# Nanobody design against a bacterial DUF995 domain-containing protein

Target sequence: MKRMLLASAILALSAGAALADNLAGYYGNTVVITAPDGKVTKSKVNADKSYSSVLPDGTTTQGTWAWKDDKTACFTQVTPAPAADQAPACFAIDAHKVGDSWSTKTPDGKAEIKYSLVAG

Starting nanobody: DVQLVESGGGLVQAGGSLGLSCAASGTPVSNYDVGWYRQAPGKQREMVATSFNGFIIFYADSAKGRFTISRDNAKNTVYLQMNSLKPEDTAVYYCNYAKRLSSDDYENYWGQGTQVTVSS

Backbone model:
């Protein structure tokens, strides 16, 4: 006569265990992104689905993010208001932690975009 | 089935301007990072301009201050505005749509190219 509590706990655990979160190490921290020409963008991604970025010219953008699929997150600018046809910016997300540095190649394979994840 | 069609190439005098277009069919341009590359006779293809998600835009040193990459998602088209053209800008220009699958692997599409010839 205590079966109802066990069923609820099992369902909650099953749902929670099915989700992967490649952004978990990023929350509350800063990704420093260096383009091949040396220009730097700094982005913060938060667990509450907010983000902010400081662009190479010092301007700041803010908005929201959501998963497109289990590996791809898309970022929708809110402030400043986006252009009327501006699409969300989507990125393949690899799991990282503070202190990591990594790179991706450009589509022609001849240059790198460099990343580091730093505290705060 | 994805197809890219470049247009806008031609013969122009040094100091002149050309606007290149790359229309896509079979997929939304908003799914991709976009770029323009060029290949002069006897040279390897080189990056001219790349826009990763509209967020990270970088240019080759030879193009900075003269060339501008842009996209129009409603028209499914990528542009390269080229100003202050020089004879060394003479090349076949290719548009690229790319989606990163892993750190070193891309789903790449390339157009067949459009010839730009800059006479002195």
């Amino acid at each position: 006569m205590k079966r109802m509590l066990l069923a609820s706990a099992i369902l909650a655990l099953s749902a929670g265990a099915a989700l992967a979160d490649n952004l978990a190490g990023y929350y509350g921290n800063t990704v420093v992104i260096t383009a091949p020409d040396g220009k730097v963008t700094k982005s913060k991604v938060n667990a509450d689905k907010s983000y902010s970025s400081v662009l190479p010219d010092g301007t700041t953008t803010q908005g929201t993010w959501a998963w497109k699929d289990d590996k791809t997150a898309c970022f929708t600018q809110v402030t400043p208001a986006p252009a009327a046809d501006q699409a969300p910016a989507c990125f393949a997300i690899d799991a990282h932690k503070v202190g990591d540095s990594w790179s991706t190649k450009t589509p022609d394979g001849k240059a790198e975009i460099k990343y580091s994840l730093v505290a705060g | 089935d994805v197809q890219l069609v470049e247009s806008g190439g031609g013969l122009v005098q040094a100091g002149g301007s050309l606007g290149l277009s790359c229309a896509a069919s079979g997929t939304p341009v908003s799914n991709y990072d976009v770029g323009w590359y060029r290949q002069a006779p006897g040279k390897q293809r080189e990056m001219v301009a790349t826009s990763f998600n509209g967020f990270i835009i970088f240019y080759a040193d030879s193009a900075k201050g003269r060339f501008t990459i842009s996209r129009d998602n409603a028209k499914n088209t990528v542009y390269l505005q080229m100003n202050s053209l020089k004879p060394e800008d003479t090349a076949v220009y290719y548009c690229n749509y790319a989606k990163r699958l892993s750190s070193d692997d891309y789903e790449n599409y390339w157009g067949q190219g459009t010839q730009v010839t800059v006479s002195s």

The site on this DUF995 protein spans several strands, including Ile33, Ala89 and Phe91, and nearby loops, notably Thr106 to Asp108. The binder starts with CDR2 against the strands and CDR3 along target residues 104 to 107. Numbering is sequential along each chain and follows no antibody scheme.

All structures and binding effects here are computational predictions, with no experimental measurements behind them. Each variant is built on and compared with the baseline, the best design up to that point.

## CDR1

The first variant changes binder Pro28 to Asp and Asp33 to Phe, where neither original residue has a lasting target contact. With both present, the binder's hold is predicted to stay about the same, and neither is kept.

Asp28 remains out of contact, while Phe33 rests on target Pro107 and Ile113. Binder Asn31 reaches target Cys90, but binder Phe52 trades target Ile113 for Phe91, and binder Asn53 loses its hydrogen bond to Cys90. Gains and losses may cancel.

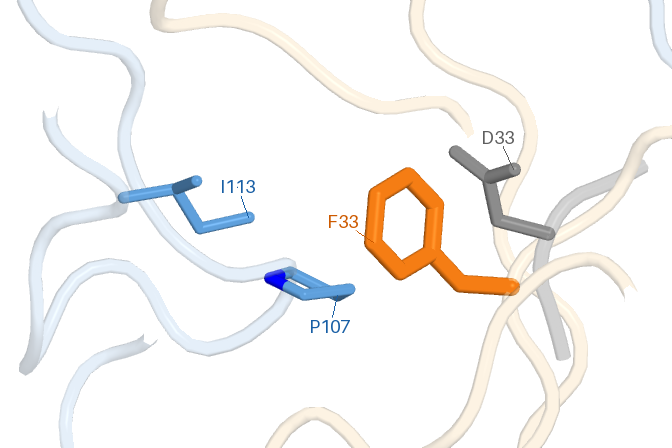
Asp33 to Phe beside target Pro107 and Ile113, with the old side chain gray, the new one orange and target residues blue. Throughout, dashed lines are the polar contacts of just the one model drawn; a bond that most other predictions lack is treated as absent in the text.

## CDR3 along target Thr104 to Pro107

Binder Ser103 to Phe is paired with Asp104 to Glu. The serine shares a backbone-to-backbone hydrogen bond with target Lys105, and the aspartate lies against that lysine. This variant is a weaker predicted binder than the baseline and is dropped. Its placement on the target is uncertain, but larger side chains might disturb the close backbone pairing.

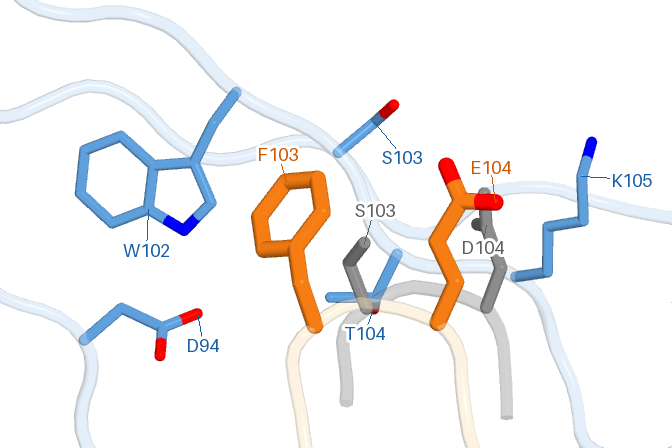
Ser103 to Phe and Asp104 to Glu near target Trp102, Thr104 and Lys105.

Binder Asn96 to Gln comes with Arg100 to Met. Asn96 only grazes target Pro107, whereas Arg100 hydrogen-bonds to the backbone of target Ala92 and leans on Thr104. The modelled interaction suffers, so the baseline stands. No reliable pose emerges. Methionine cannot donate arginine's hydrogen bond, which is one possible cause.

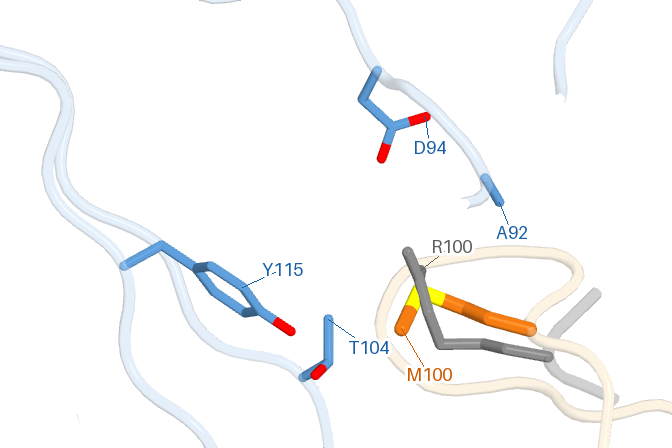
Arg100 to Met with target Ala92, Asp94, Thr104 and Tyr115.

## CDR2 and its CDR3 neighbours

Binder Phe58 to Ile joins Arg100 to Ser. Phe58 covers target Ala35, Pro36 and Thr106, and Arg100 contacts target Ala92 and Thr104. Binding is expected to decrease sharply, and the pair is discarded. The complex is not confidently modelled, though two shorter side chains could leave both patches poorly covered.

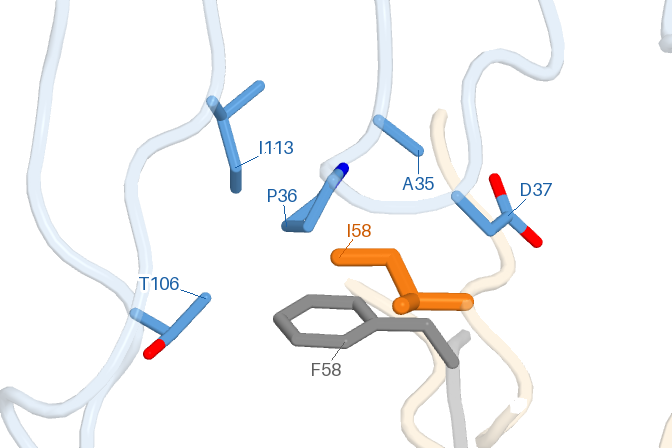
Phe58 to Ile with target Ala35, Pro36, Thr106 and Ile113.

The next variant combines binder Phe55 to Leu, Phe58 to Gly and Tyr106 to Phe. Phe55 sits on target Ser53 and Phe91, and Phe58 on the target Pro36 patch. Tyr106 lies along target Lys105 to Pro107 and hydrogen-bonds to the Lys105 backbone. The set probably impairs predicted binding severely and is not kept. No dependable structure results, and the loss of two rings and a hydroxyl cannot be apportioned.

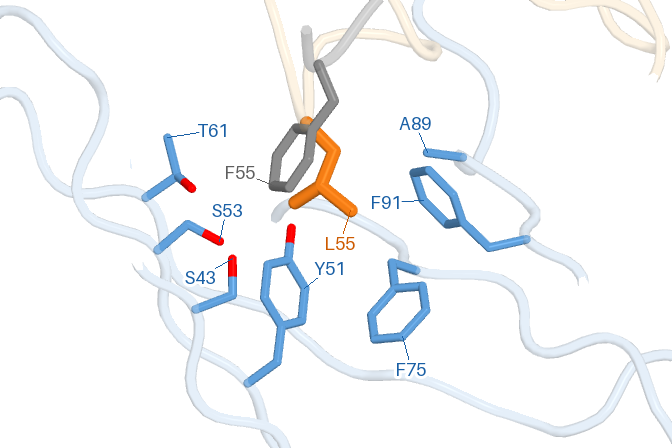
Phe55 to Leu among target Ser43, Tyr51, Ser53, Phe75 and Phe91.

Binder Asn53 to Lys accompanies Phe58 to Arg. Asn53 touches target Ala89 and bonds to the Cys90 backbone, while Phe58 covers the target Pro36 patch. The pair likely makes a much looser binder, as modelled, and is set aside. The pose is unresolved, but two positive charges may be ill suited to these largely nonpolar surfaces.

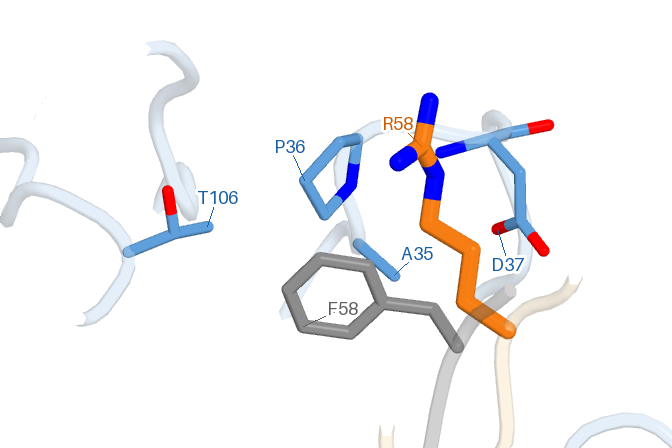
Phe58 to Arg with target Ala35, Pro36, Asp37 and Thr106.

Binder Phe55 to Arg and Asp104 to Ser replace residues that meet target Ser53 and Phe91, and target Lys105, respectively. With these in place, the predicted hold loosens, and the baseline remains. There is no trustworthy pose. Burying a charge beside target Phe91 could be costly, as could removing an acid beside the lysine.

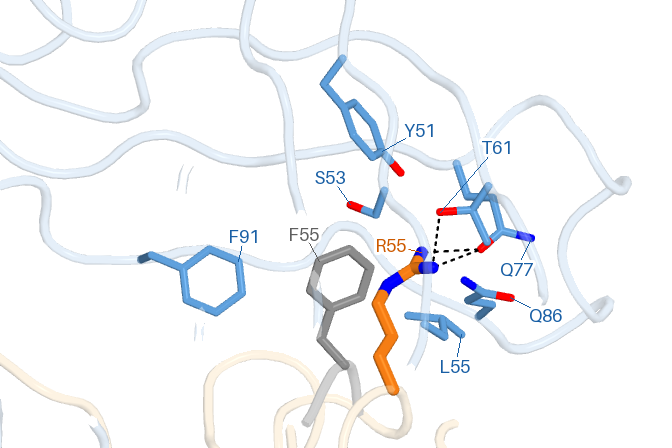
Phe55 to Arg near target Tyr51, Ser53, Leu55 and Phe91.

Binder Asn53 to Met is combined with Ser103 to Ala and Asp104 to Ser. The originals contact target Ala89 and Cys90 (Asn53) and target Lys105 (the other two). This variant is predicted to be about as effective as the baseline and is not carried forward.

Met53 gives up the hydrogen bond and settles on target Ile33 and Phe91, perhaps an even exchange. Ala103 keeps the backbone bond, which needs no serine hydroxyl, and Ser104 still touches target Lys105. That tolerance points to Arg55 as the likelier problem in the preceding variant.

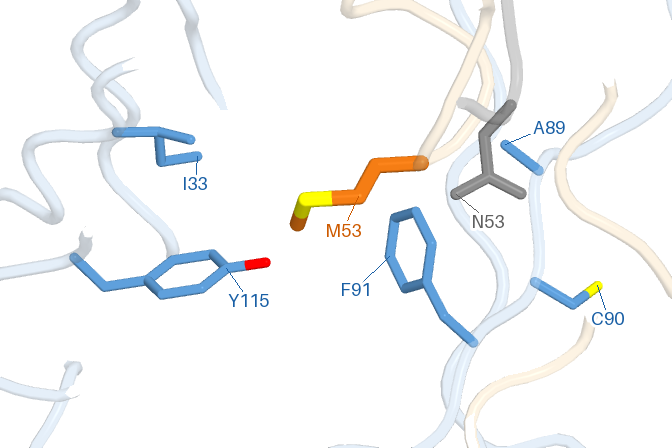
Asn53 to Met with target Ile33, Ala89, Cys90 and Phe91.

Binder Ser30 to Ala is paired with Phe58 to Gln. Ser30 just brushes target Ala87, and Phe58 spans target Ala35, Pro36 and Thr106. The computed interaction suffers, and both are dropped. The binder's position is uncertain. Each Phe58 replacement so far removes the ring, suggesting that this patch prefers a flat aromatic face, though none is tested alone.

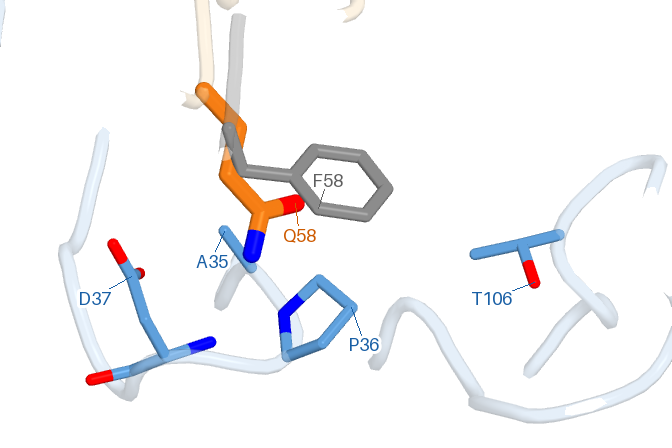
Phe58 to Gln with target Ala35, Pro36, Asp37 and Thr106.

Binder Phe55 to Val comes with Tyr106 to Ser, altering the residues on target Ser53 and Phe91 and along target Lys105 to Pro107. Binding is expected to fall far below the baseline, which stays. The model finds no convincing pose, plausibly because neither small side chain can fill the space of a ring.

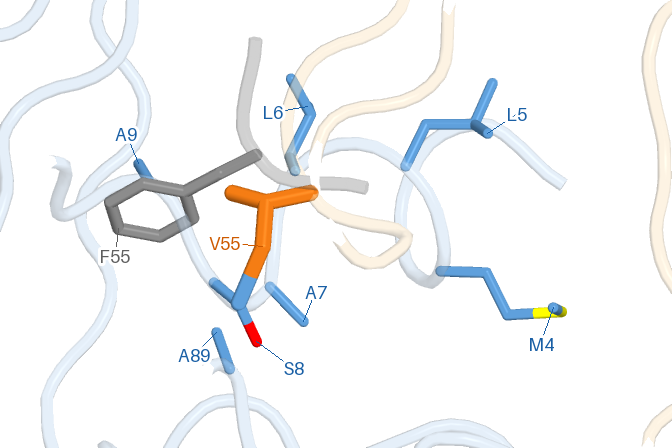
Phe55 to Val with target Met4 to Ala9 and Ala89.

## Around the target's Pro107 loop

This variant carries binder Asn96 to Ile, Tyr106 to Phe and Asn108 to Asp. Asn96 skims target Pro107, while Tyr106 and Asn108 hydrogen-bond to the backbones of target Lys105 and Pro107, respectively. Together they probably impair predicted binding greatly, and none is kept. No firm pose is available, but both Phe106 and Asp108 lack the side-chain donor that a backbone carbonyl would need.

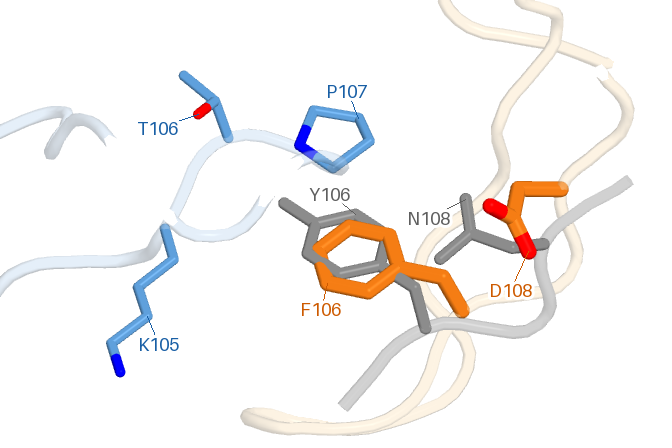
Tyr106 to Phe and Asn108 to Asp with target Lys105, Thr106 and Pro107.

Binder Ser30 to Leu joins Tyr106 to Asp. Ser30 is marginally in contact with target Ala87, and Tyr106 runs along target Lys105 to Pro107. The pair likely gives a far looser binder in the prediction and is discarded. Its own pose is unreliable. A short, charged aspartate would be a poor substitute for a ring against proline.

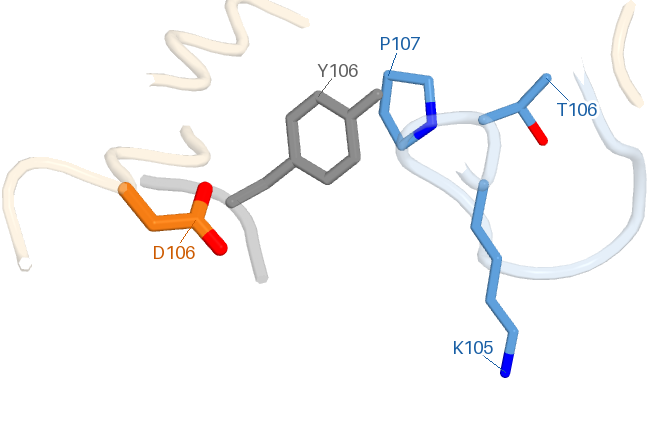
Tyr106 to Asp, laid onto the baseline's pose, with target Lys105, Thr106 and Pro107.

Binder Ser30 to Asn and Tyr106 to Gln revisit the same contacts, at target Ala87 and Lys105 to Pro107. With both present, the hold is predicted to loosen, leaving the baseline unchanged. The structure is again uncertain. Glutamine can donate a hydrogen bond but may not match tyrosine's reach or surface.

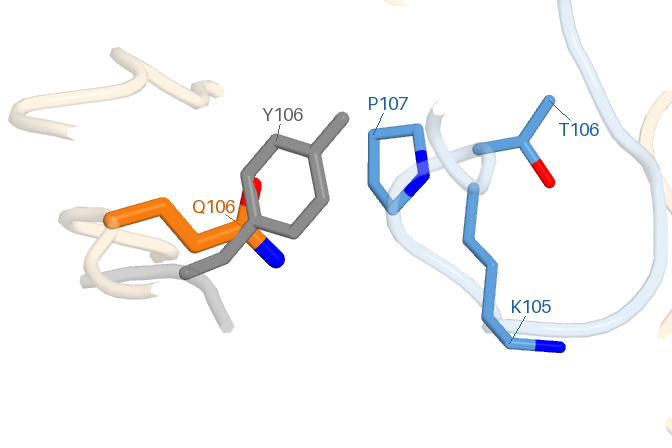
Tyr106 to Gln with target Lys105, Thr106 and Pro107.

Binder Asp33 to Phe returns, now with Asn108 to His. Asp33 has no stable contact, and Asn108 bonds to the backbone of target Pro107. The variant is a stronger predicted binder and becomes the baseline.

His108 keeps the hydrogen bond and adds packing against target Pro107, while Phe33 meets that proline and target Ile113. The pose shifts: binder Met47 reaches target Pro107 and Asp108, and binder Phe52 moves from target Ile113 to Phe91. Hydrogen bonds from binder Arg45 to target Lys110 and binder Asn53 to target Cys90 disappear. Enclosing the proline with rings may explain the gain, but neither substitution is isolated, and Phe33 gave no net gain alongside Asp28.

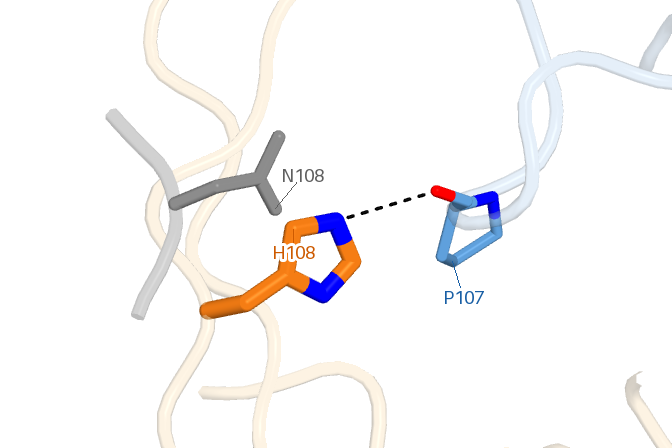
Asn108 to His beside target Pro107.

## The target's Phe91 surface and Lys105 edge

Binder Gly54 to Thr, Phe55 to Trp and Ser103 to Ala come together. In this baseline, Gly54 grazes target Leu55, and Phe55 rests on target Phe91 while its backbone bonds to target Thr41. Ser103 touches target Thr104 and pairs with the Lys105 backbone. The modelled interaction benefits greatly, and all three enter the baseline.

Trp55 retains its predecessor's contacts and adds target Ser43, Tyr51, Phe75 and Ala89. Thr54 only brushes target Leu55 and Gln86, and Ala103 keeps the backbone pairing. Binder Asn53 now bonds to the backbones of target Ala87 and Pro88, and binder Thr50 meets target Pro107 as Met47 loses its contacts. The larger ring filling an aromatic pocket is the most plausible reason, although it is not tested alone.

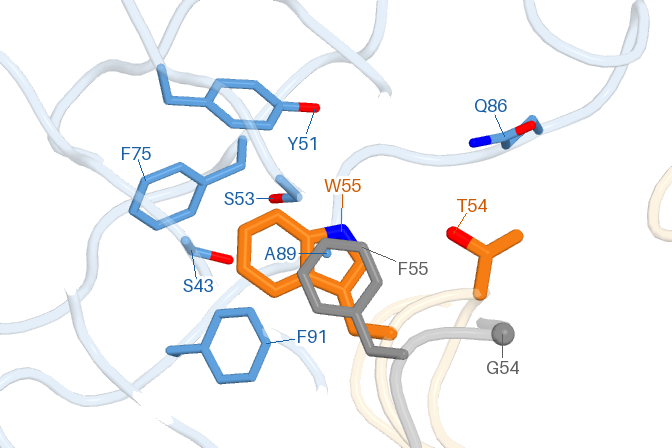
Phe55 to Trp and Gly54 to Thr with target Tyr51, Phe75, Gln86, Ala89 and Phe91.

Binder Ser30 to Gly, Thr54 to Asn and Tyr106 to Leu follow. Ser30 lightly touches target Ala87, Thr54 grazes target Leu55 and Gln86, and Tyr106 holds target Lys105 to Pro107. Binding is expected to decrease steeply, so none is retained.

Gly30 skims target Pro88 and Cys90, and Asn54 packs against target Leu55. Leu106 keeps only target Pro107, which binder Thr50 and Ala98 no longer touch. Binder Arg100 picks up a bond to the target Lys105 backbone and binder Met47 regains target Asp108, but these apparently cannot offset the thinner coverage of the loop.

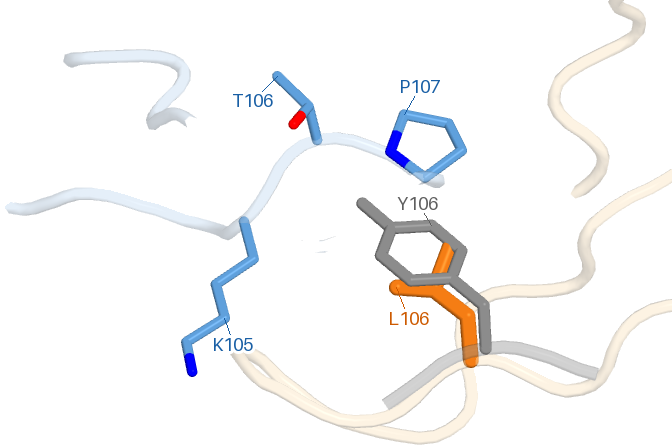
Tyr106 to Leu with target Lys105, Thr106 and Pro107.

## The whole interface

The best design carries Asp33 to Phe, Gly54 to Thr, Phe55 to Trp, Ser103 to Ala and Asn108 to His. It is predicted to bind far better than the starting nanobody, with a confidently modelled interface.

Final sequence: DVQLVESGGGLVQAGGSLGLSCAASGTPVSNYFVGWYRQAPGKQREMVATSFNTWIIFYADSAKGRFTISRDNAKNTVYLQMNSLKPEDTAVYYCNYAKRLSADDYEHYWGQGTQVTVSS

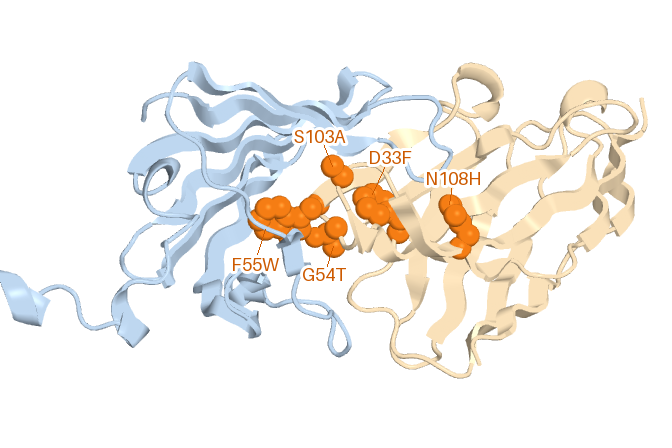
The final complex, with the target pale blue, the binder pale orange and side chains that differ from the start as orange spheres.

The predictions favor aromatic coverage of three target patches, though all the evidence comes from combined substitutions. The pocket around target Tyr51, Phe75 and Phe91 suits tryptophan at binder position 55. The target Ala35 and Pro36 patch suits binder Phe58. The target Pro107 loop suits binder Phe33, Tyr106 and His108, the last two also hydrogen-bonding to its backbone.

Along target Thr104 and Lys105, the models favor keeping binder Arg100 and a small residue at binder position 103, with serine tolerated at 104. They disfavor small, aliphatic or charged replacements for the rings at binder positions 55, 58 and 106, as well as combinations that remove the hydrogen-bond donors at binder positions 100, 106 or 108.